# Mutating a minibinder against Moraxella nonliquefaciens pilin

The target is pilin from Moraxella nonliquefaciens.

Target sequence: VSEAFTLADGLKTSISTNRQNGRCFAEGKDTATDGIDKITGKYGTAEIVQGGTTNTADSLVCGIHYKFGTTGVSDKLIGKTITLKADEVAGKLVLEKIDTNDTTVENKYLPSAFKKASS

Starting binder: PSEKEIVEELRALIEFLEEIKEKIANGEVDEEEKQAIQMIRFILRPYFEGMKNYSPKIKKEVERFEKVDAKIEKLLASQ

A model of the two together, with the target as the first chain:
């Protein structure tokens, strides 16, 4: 429960333009903290990812990255990833590469709200 | 972004989840789809939770999400 709130705080920074920490990660850290910014579920791990320039509200890019694990995971999904930017201009999550984090989960498994408008 | 734009985005995500709920209820999802749905729900929970105190209108949409998400969980548990 508290772990979910910490992950939500990271995303809120991108949506609400809250710059109290100047980072996407909890407590103003430069990296994701296990159990706080990295939460492991049954099939994989979600983590906060950060791009752009830290301490600069106009440049900071925050998002979420999910990677499927292996145990109990279907062959078609093992190791597949999704990366979503919290887009403050559009006010929504968008499929977008952040730094080196990209999306390899097939588009047919993703909500249309995440998909980019053009092919 | 405006409160209206945020509400519209949240409603689009909730609508997607309603469609997923119906597919699950009708037995129209396979194992890969179930695991992808769990991934999506795992991402959306903190997203919606992080926004709920932004305004009363957004909180209302968060509560709608919570209800749909709970129904999806119940359906998946019954399979």
């Amino acid at each position: 429960v508290s772990e979910a709130f910490t992950l939500a705080d990271g995303l809120k920074t991108s949506i609400s333009t809250n710059r109290q920490n100047g980072r996407c990660f909890a407590e103003g850290k430069d990296t994701a903290t296990d159990g706080i910014d990295k939460i492991t579920g049954k099939y994989g791990t979600a983590e906060i990812v950060q791009g752009g320039t830290t301490n600069t509200a106009d440049s900071l890019v925050c998002g979420i990255h999910y990677k499927f694990g292996t145990t109990g995971v279907s062959d078609k999904l093992i190791g597949k990833t999704i990366t979503l930017k919290a887009d403050e201009v559009a006010g929504k999550l968008v499929l977008e590469k952040i730094d080196t984090n990209d999306t390899t989960v097939e588009n047919k498994y993703l909500p249309s709200a995440f998909k980019k408008a053009s092919s | 972004p405006s409160e209206k734009e945020i509400v519209e985005e949240l409603r689009a995500l909730i609508e997607f989840l309603e469609e997923i709920k119906e597919k699950i209820a009708n037995g129209e999802v396979d194992e890969e789809e179930k695991q992808a749905i769990q991934m999506i729900r795992f991402i959306l929970r903190p997203y919606f939770e992080g926004m709920k105190n932004y305004s009363p209108k957004i909180k209302k949409e968060v509560e709608r999400f919570e209800k749909v998400d709970a129904k999806i969980e119940k359906l998946l548990a019954s399979q």

Every structure and effect on binding described here is computed by a predictive model rather than measured.

## p.Glu9Arg

The mutation p.Glu9Arg probably impairs binding, by a large predicted margin against the starting design, our initial reference. Glu9, in the binder's first helix, rests against target Lys92. With arginine there, the model cannot place the binder reliably, perhaps because the positive charges repel. The starting design remains the reference.

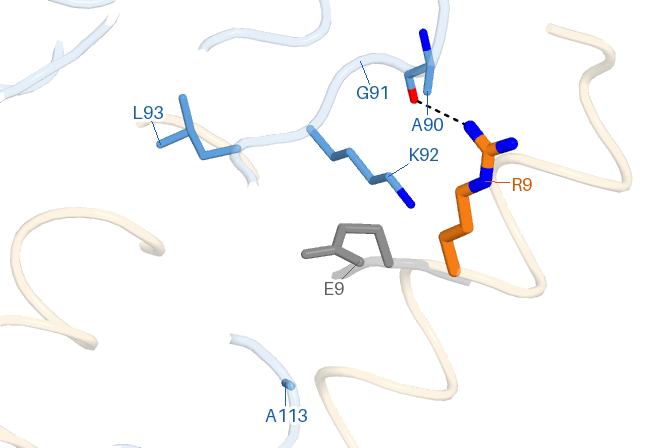
The p.Glu9Arg site, with the old side chain in gray, the new one in orange and target residues, including Lys92 and Leu93, in blue. These views use one predicted model apiece and draw its polar contacts as dashes; a bond that most other predictions lack is treated as absent in the text.

## p.Gln35Glu

The p.Gln35Glu mutant is expected to bind far less avidly than the reference. Gln35, in the binder's second helix, touches target Tyr43, Val73 and Ser74 and hydrogen-bonds to the backbone of Gly72 and Ser74. Glutamate gives no dependable complex and is dropped. It has nearly the same shape, so its charge or its lack of a hydrogen-bond donor is the likely problem.

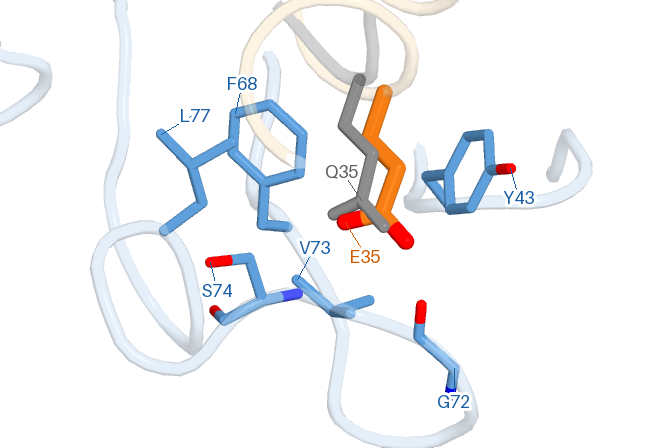
The p.Gln35Glu variant laid onto the reference pose, beside target Tyr43, Gly72 and Ser74.

## p.Ala12Glu

When p.Ala12Glu is introduced into the reference, predicted binding is greatly improved. Binder Ala12 has no consistent partner, while glutamate grazes target Ala113, and binder Phe16 gains contact with target Leu110. These modest changes hardly explain so large a gain, though attraction to nearby target Lys116 may contribute. This variant becomes the reference.

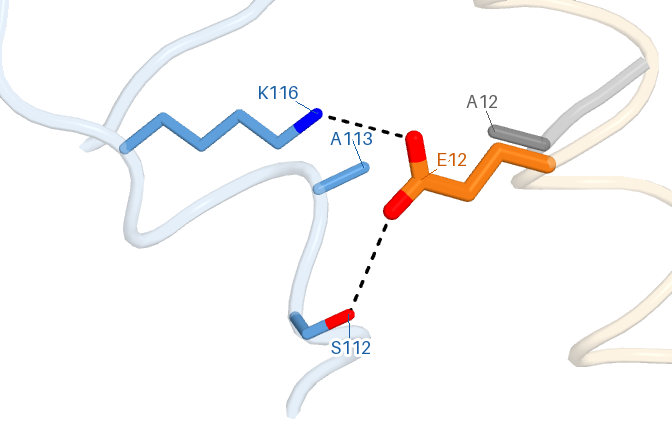
The p.Ala12Glu site with target Ser112, Ala113 and Lys116.

## p.Ala36Pro

Once p.Ala36Pro is made, the binder is predicted to grip the target far more loosely than the reference does. Binder Ala36 lies against target Tyr109, and with proline no convincing complex forms. Proline lacks the backbone NH that a helix uses for hydrogen bonding, so it plausibly distorts the second helix. Alanine stays.

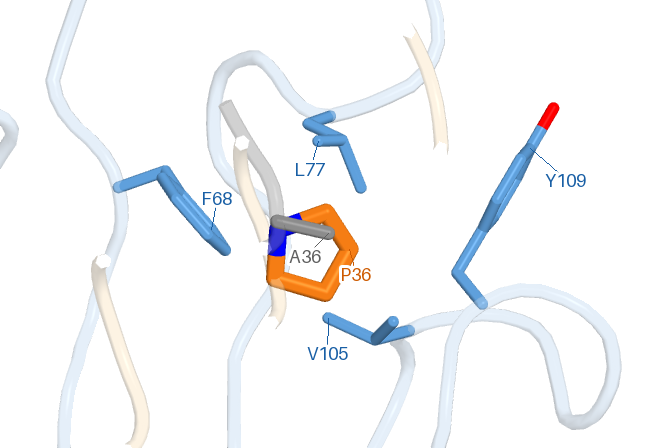
The p.Ala36Pro site among target Phe68, Leu77, Val105 and Tyr109.

## p.Glu9Gln and p.Gln38Asp

Due to p.Glu9Gln and p.Gln38Asp, the modelled interaction is reinforced. Binder Gln9 keeps the contact with target Lys92 and adds hydrogen bonds to the backbone of target Leu93 and Ala113. Binder Asp38 leans on target Tyr43 as glutamine did. Elsewhere, binder Glu32 gains a hydrogen bond to target Tyr109, while binder Pro1 and Phe16 lose some contact.

An amide can both donate and accept hydrogen bonds, which may suit this exposed backbone, but neither mutation is tested alone. Both are carried forward.

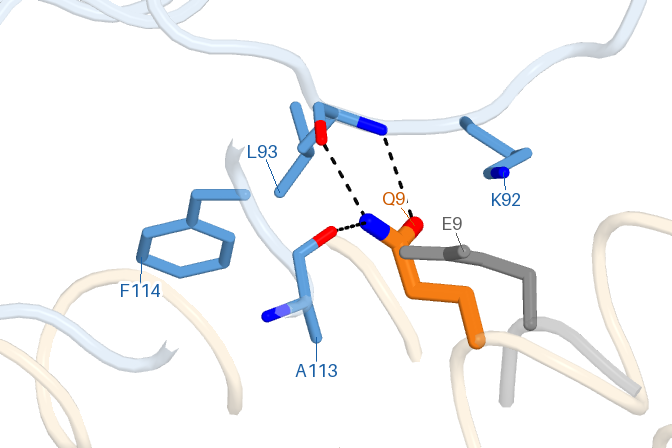
The p.Glu9Gln site with target Lys92, Leu93, Ala113 and Phe114.

## p.Glu12Ile, p.Met39Phe and p.Tyr47Phe

Together, p.Glu12Ile, p.Met39Phe and p.Tyr47Phe are predicted to impair binding severely. In the reference, binder Glu12 brushes target Ala113, and binder Met39 nestles among target Tyr66, Phe68, Ile82 and Val105. Binder Tyr47 meets target Leu11 and Leu93 and hydrogen-bonds to the Gly91 backbone.

The variant has no reliable placement and is set aside. The lost charge, a rigid ring replacing flexible methionine or the missing hydroxyl could each be responsible.

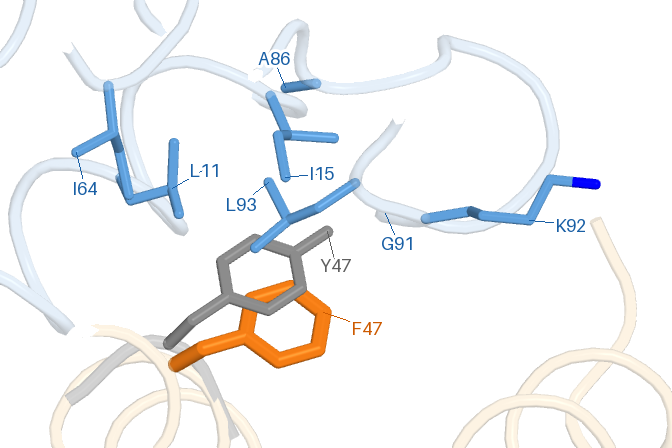
The p.Tyr47Phe site with target Leu11, Gly91 and Leu93.

## p.Phe16Leu, p.Phe42Met and p.Tyr47Leu

The mutant carrying p.Phe16Leu, p.Phe42Met and p.Tyr47Leu should, by prediction, bind far less avidly than the reference. The binder sits differently, with its residue 16 trading target Pro111 for Glu3. Its residue 42 keeps target Gly41 and Tyr66 but loses Ile39 and Ala46, and its residue 47 gives up the hydrogen bond and moves to target Ile15 and Ile64. Broad aromatic rings may provide a fit that these replacements cannot. None is kept.

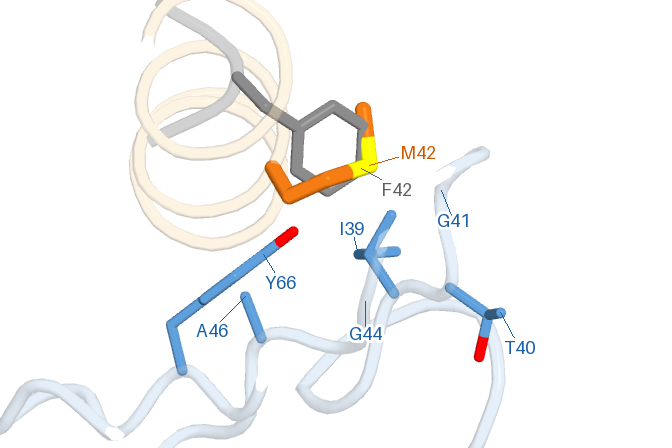
The p.Phe42Met site with target Ile39, Gly41, Ala46 and Tyr66.

## p.Ala36Gln

When p.Ala36Gln enters the reference, computed binding is greatly weakened. Glutamine keeps alanine's contact with target Tyr109 and also reaches Leu77, while binder Glu32 loses its hydrogen bond and packing with that tyrosine. A polar amide may be costly to bury in such greasy surroundings. The reference is unchanged.

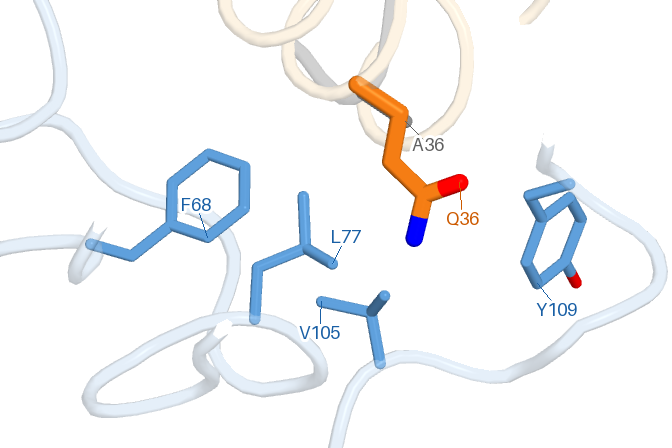
The p.Ala36Gln site among target Phe68, Leu77, Val105 and Tyr109.

## p.Gln35Thr

With p.Gln35Thr made, the binder is expected to hold the target more loosely than the reference does. Threonine touches target Tyr43, Phe68 and Leu77 but lacks glutamine's hydrogen bonds to Gly72 and Ser74, presumably being too short to make them. Binder Tyr54 picks up contacts with target Lys12 and Ile15, apparently without compensating. Glutamine stays.

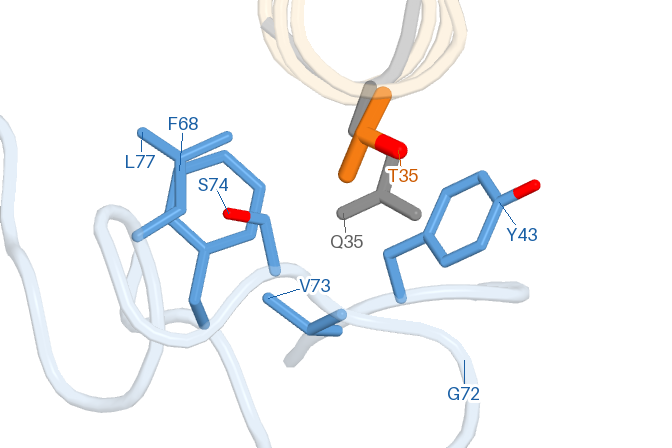
The p.Gln35Thr site with target Tyr43, Phe68, Gly72, Ser74 and Leu77.

## p.Pro1Ala, p.Ser2Phe and p.Gln9Asp

Due to p.Pro1Ala, p.Ser2Phe and p.Gln9Asp, the predicted interaction is undermined. The binder's first two residues skim target Val89 and Ala90 in the reference. Now its Ala1 has no stable partner, and its Phe2 lies on target Val89 and Gly91.

Binder Asp9 forms a salt bridge with target Lys92 but loses the hydrogen bonds to the Leu93 and Ala113 backbone. That may be a poor trade, though the other mutations cloud the picture. The variant is dropped.

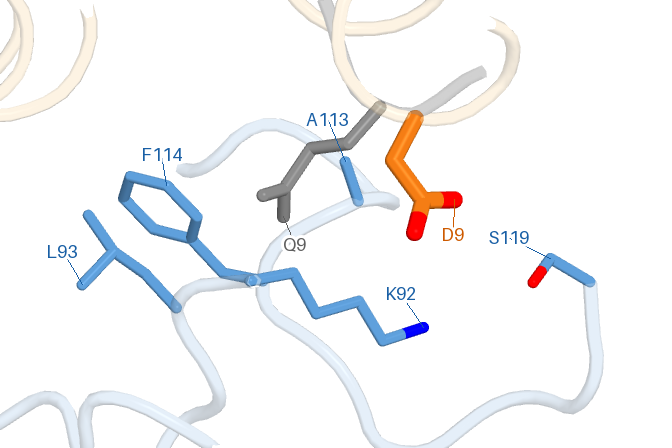
The p.Gln9Asp site with target Lys92, Leu93 and Ala113.

## p.Phe42Met and p.Tyr47Leu

The pair p.Phe42Met and p.Tyr47Leu probably impairs binding, and the computed loss is large. Binder Met42 again misses target Ile39 and Ala46, while binder Leu47 leaves target Leu11, Gly91 and Leu93 for Ile15 and Ile64. The binder shifts, its Ile43 and Leu44 parting from target Tyr66 and Phe114 respectively. Binder Phe16 is intact here, so replacing the other two rings is enough to do harm. Both rings stay.

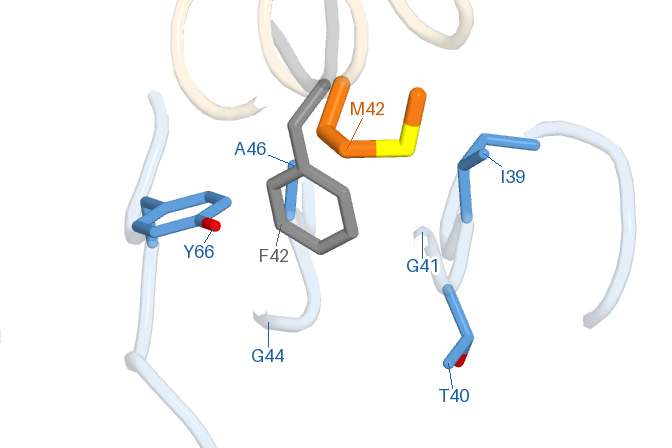
The p.Phe42Met site with the old binder laid onto the new pose, near target Ile39, Ala46 and Tyr66.

## p.Gln9Glu and p.Gln35Asp

The mutant with p.Gln9Glu and p.Gln35Asp is expected to bind much less avidly than the reference. Both binder glutamines hydrogen-bond to the target's backbone, and with carboxylates in their place the model finds no trustworthy arrangement. Losing hydrogen-bond donors is a plausible cause, although each mutation's share is unknown. Neither is retained.

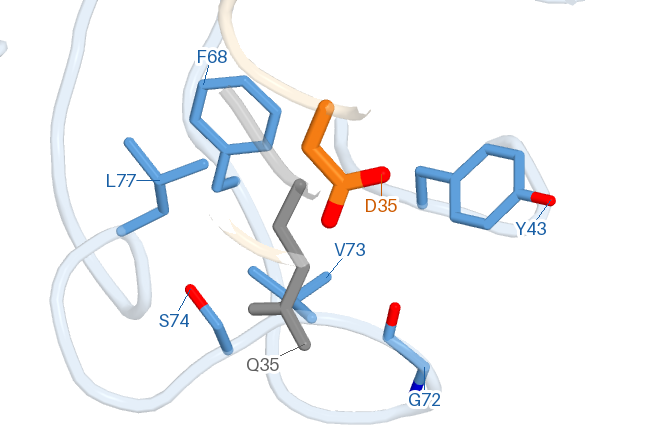
The p.Gln35Asp site with target Tyr43, Gly72, Val73 and Ser74.

## p.Glu22Arg, p.Ala36Ile and p.Pro46Ile

When p.Glu22Arg, p.Ala36Ile and p.Pro46Ile are introduced, predicted binding is improved. Binder residue 22 has no lasting target contact before or after. Binder Ile36 reaches target Phe68 and Leu77 as well as Tyr109, while binder Ile46 exchanges proline's contacts with target Ala4, Leu7 and Ala8 for a light touch on target Ala46 and Ile64.

Isoleucine may suit the greasy patch where glutamine fared poorly, and removing proline may steady the helix, but no mutation can take sole credit. Binder Glu32 lets go of target Tyr109 here too, suggesting that contact is dispensable. All three mutations join the reference.

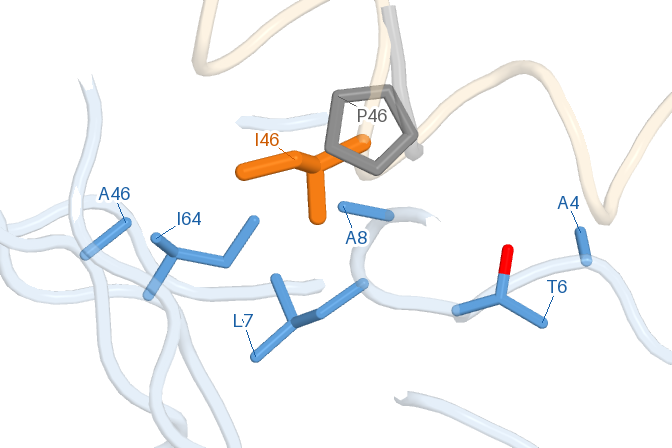
The p.Pro46Ile site with target Ala4, Leu7, Ala8, Ala46 and Ile64.

## p.Glu33Trp and p.Tyr47Leu

Once p.Glu33Trp and p.Tyr47Leu are made, the modelled grip is far looser than that of the reference. Binder Trp33 settles against target Tyr109, which glutamate only grazed. Binder Leu47 keeps target Ile64 and Leu93 but loses Ala86 and Gly91, hydrogen bond included. The binder shifts, and its Ser2 and Glu5 leave target Ala90. Suspicion again falls on losing the tyrosine, though that change is not isolated. The reference stands.

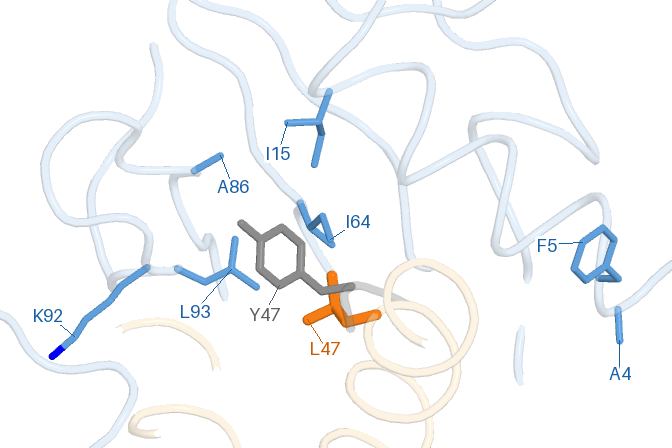
The p.Tyr47Leu site with target Ile64, Ala86 and Leu93.

## p.Ile6Tyr, p.Glu12Met and p.Gln35Met

Owing to p.Ile6Tyr, p.Glu12Met and p.Gln35Met, the computed interaction is weakened. Binder residue 6 stays on target Gly91 and adds a backbone hydrogen bond to it. Binder Glu12 forms a salt bridge with target Lys116 in the current reference, whereas methionine simply rests on target Ala113. Binder Met35 fits against target Tyr43, Val73, Ser74 and Leu77 without glutamine's hydrogen bonds. The new packing seems not to repay the lost polar contacts, and the variant is discarded.

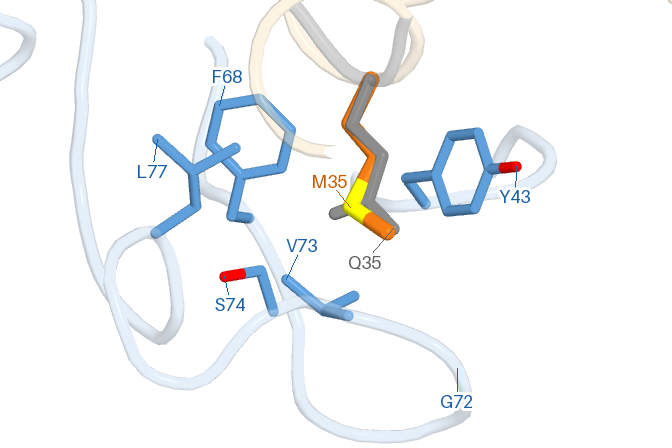
The p.Gln35Met site with target Tyr43, Val73, Ser74 and Leu77.

## p.Glu5Tyr, p.Glu33Lys and p.Glu49Pro

Combining p.Glu5Tyr, p.Glu33Lys and p.Glu49Pro is predicted to impair binding sharply. Binder Glu5 makes a salt bridge with target Lys92 and hydrogen-bonds to Ser119, while tyrosine retains only the contact with target Ala90. Binder Lys33 loses a faint touch on target Tyr109, and the pose shifts. Binder residue 49 has no regular partner either way, but proline could disturb its helix. The causes cannot be separated, and all three glutamates stay.

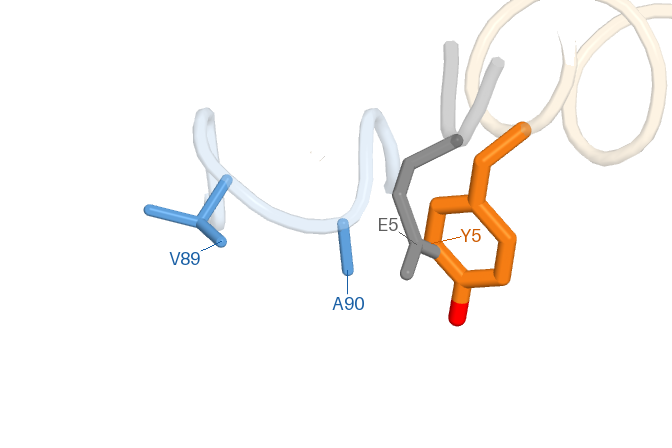
The p.Glu5Tyr site with the old binder laid onto the new pose, beside target Val89 and Ala90.

## p.Ser2Tyr and p.Gln35Val

The p.Ser2Tyr and p.Gln35Val double mutant is expected to bind far less avidly than the reference. Binder Tyr2 covers target Val89 and Ala90 but lacks serine's backbone hydrogen bond to Ala90. Binder Val35, like threonine earlier, contacts target Tyr43, Phe68 and Leu77 with no hydrogen bonds to Gly72 or Ser74. Either loss could matter, and neither mutation is kept.

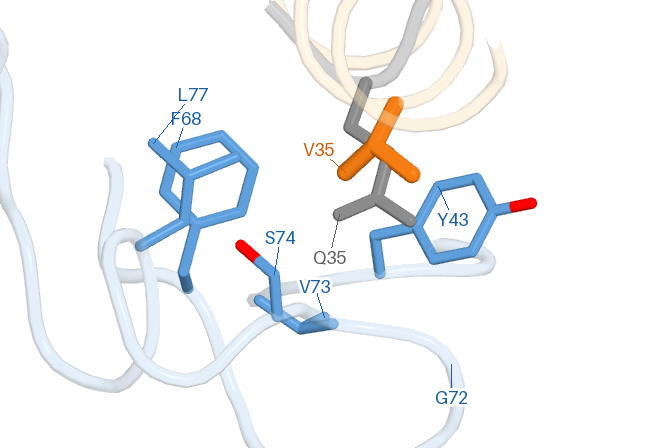
The p.Gln35Val site with target Tyr43, Phe68, Gly72, Ser74 and Leu77.

## p.Met39Pro

When p.Met39Pro is placed in the reference, modelled binding is greatly weakened. Proline touches the same target residues as methionine, namely Tyr66, Phe68 and Ile82, so the local partners do not explain the result. The binder shifts, however, and its distant Glu5 loses its bonds to target Lys92 and Ser119. A distorted second helix could account for that. Methionine stays.

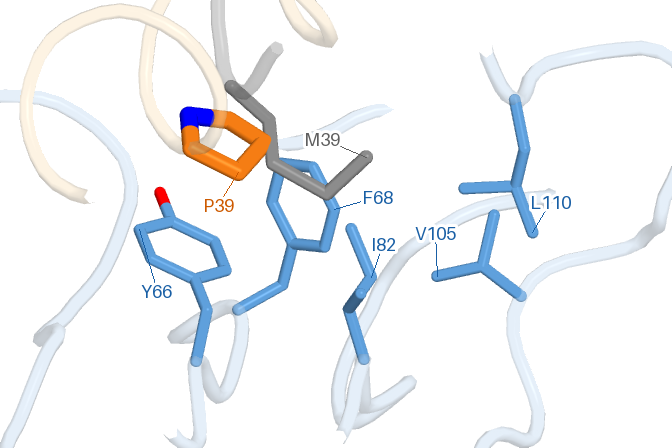
The p.Met39Pro site with target Tyr66, Phe68 and Ile82.

## p.Ile43Lys and p.Ile46Gly

Once p.Ile43Lys and p.Ile46Gly are made, the binder is predicted to grip far more loosely than the reference does. Binder Ile43 sits against target Tyr66 and Leu84, and binder Ile46 skims target Ala46 and Ile64. No credible complex emerges for the variant. Lysine would bring charge onto a hydrophobic surface and glycine tends to loosen helices, so both may contribute. The isoleucines stay.

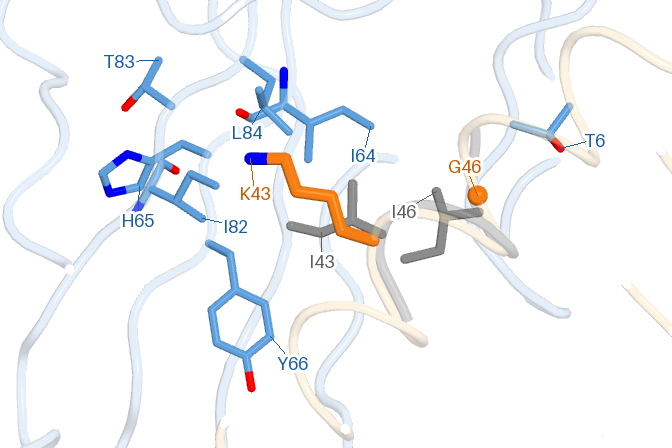
The p.Ile43Lys and p.Ile46Gly variant laid onto the reference pose, near target Ile64, Tyr66 and Leu84.

## The resulting design

The best design overall is the variant that adds p.Glu22Arg, p.Ala36Ile and p.Pro46Ile to the earlier p.Ala12Glu, p.Glu9Gln and p.Gln38Asp. It is predicted to bind far better than the starting design, and its interface is modelled with confidence.

Final binder: PSEKEIVEQLRELIEFLEEIKRKIANGEVDEEEKQIIDMIRFILRIYFEGMKNYSPKIKKEVERFEKVDAKIEKLLASQ

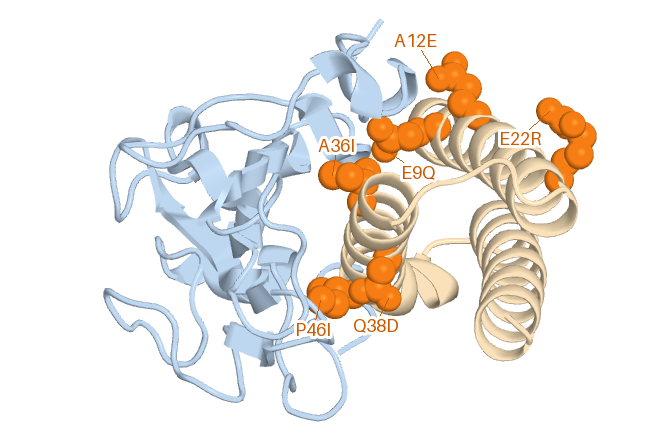
The whole final complex, with the target in pale blue, the binder in pale orange and side chains that differ from the start as orange spheres.

## What this pilin wants from a binder

The predictions favor a hydrophobic face on the binder's second helix. Its Ile36, Met39 and Ile43 cover target Tyr66, Phe68, Leu77, Ile82, Leu84 and Tyr109. Binder Phe42 lays a ring against target Ile39 and Tyr66, while binder Tyr47 combines packing with a hydrogen bond to target Gly91. Aromatics appear preferred at both positions, though neither is changed alone. Binder Leu13, Phe16, Ile40 and Leu44 extend the nonpolar contact around target Pro111 and Phe114.

Around that core, the predictions favor specific polar partners. The clearest is binder Gln35, whose amide reaches the backbone of target Gly72 and Ser74, and every variant replacing it fares worse. Binder Gln9 seems to play a similar role at target Leu93 and Ala113. Glutamate is favored at binder position 12, near target Lys116, and more tentatively at position 5, near target Lys92.

The predictions disfavor proline at binder positions 36 and 39, arginine at 9 and glutamine at 36. On evidence from combined mutations, they also argue against charge at binder position 43 and against giving up the rings at 42 and 47.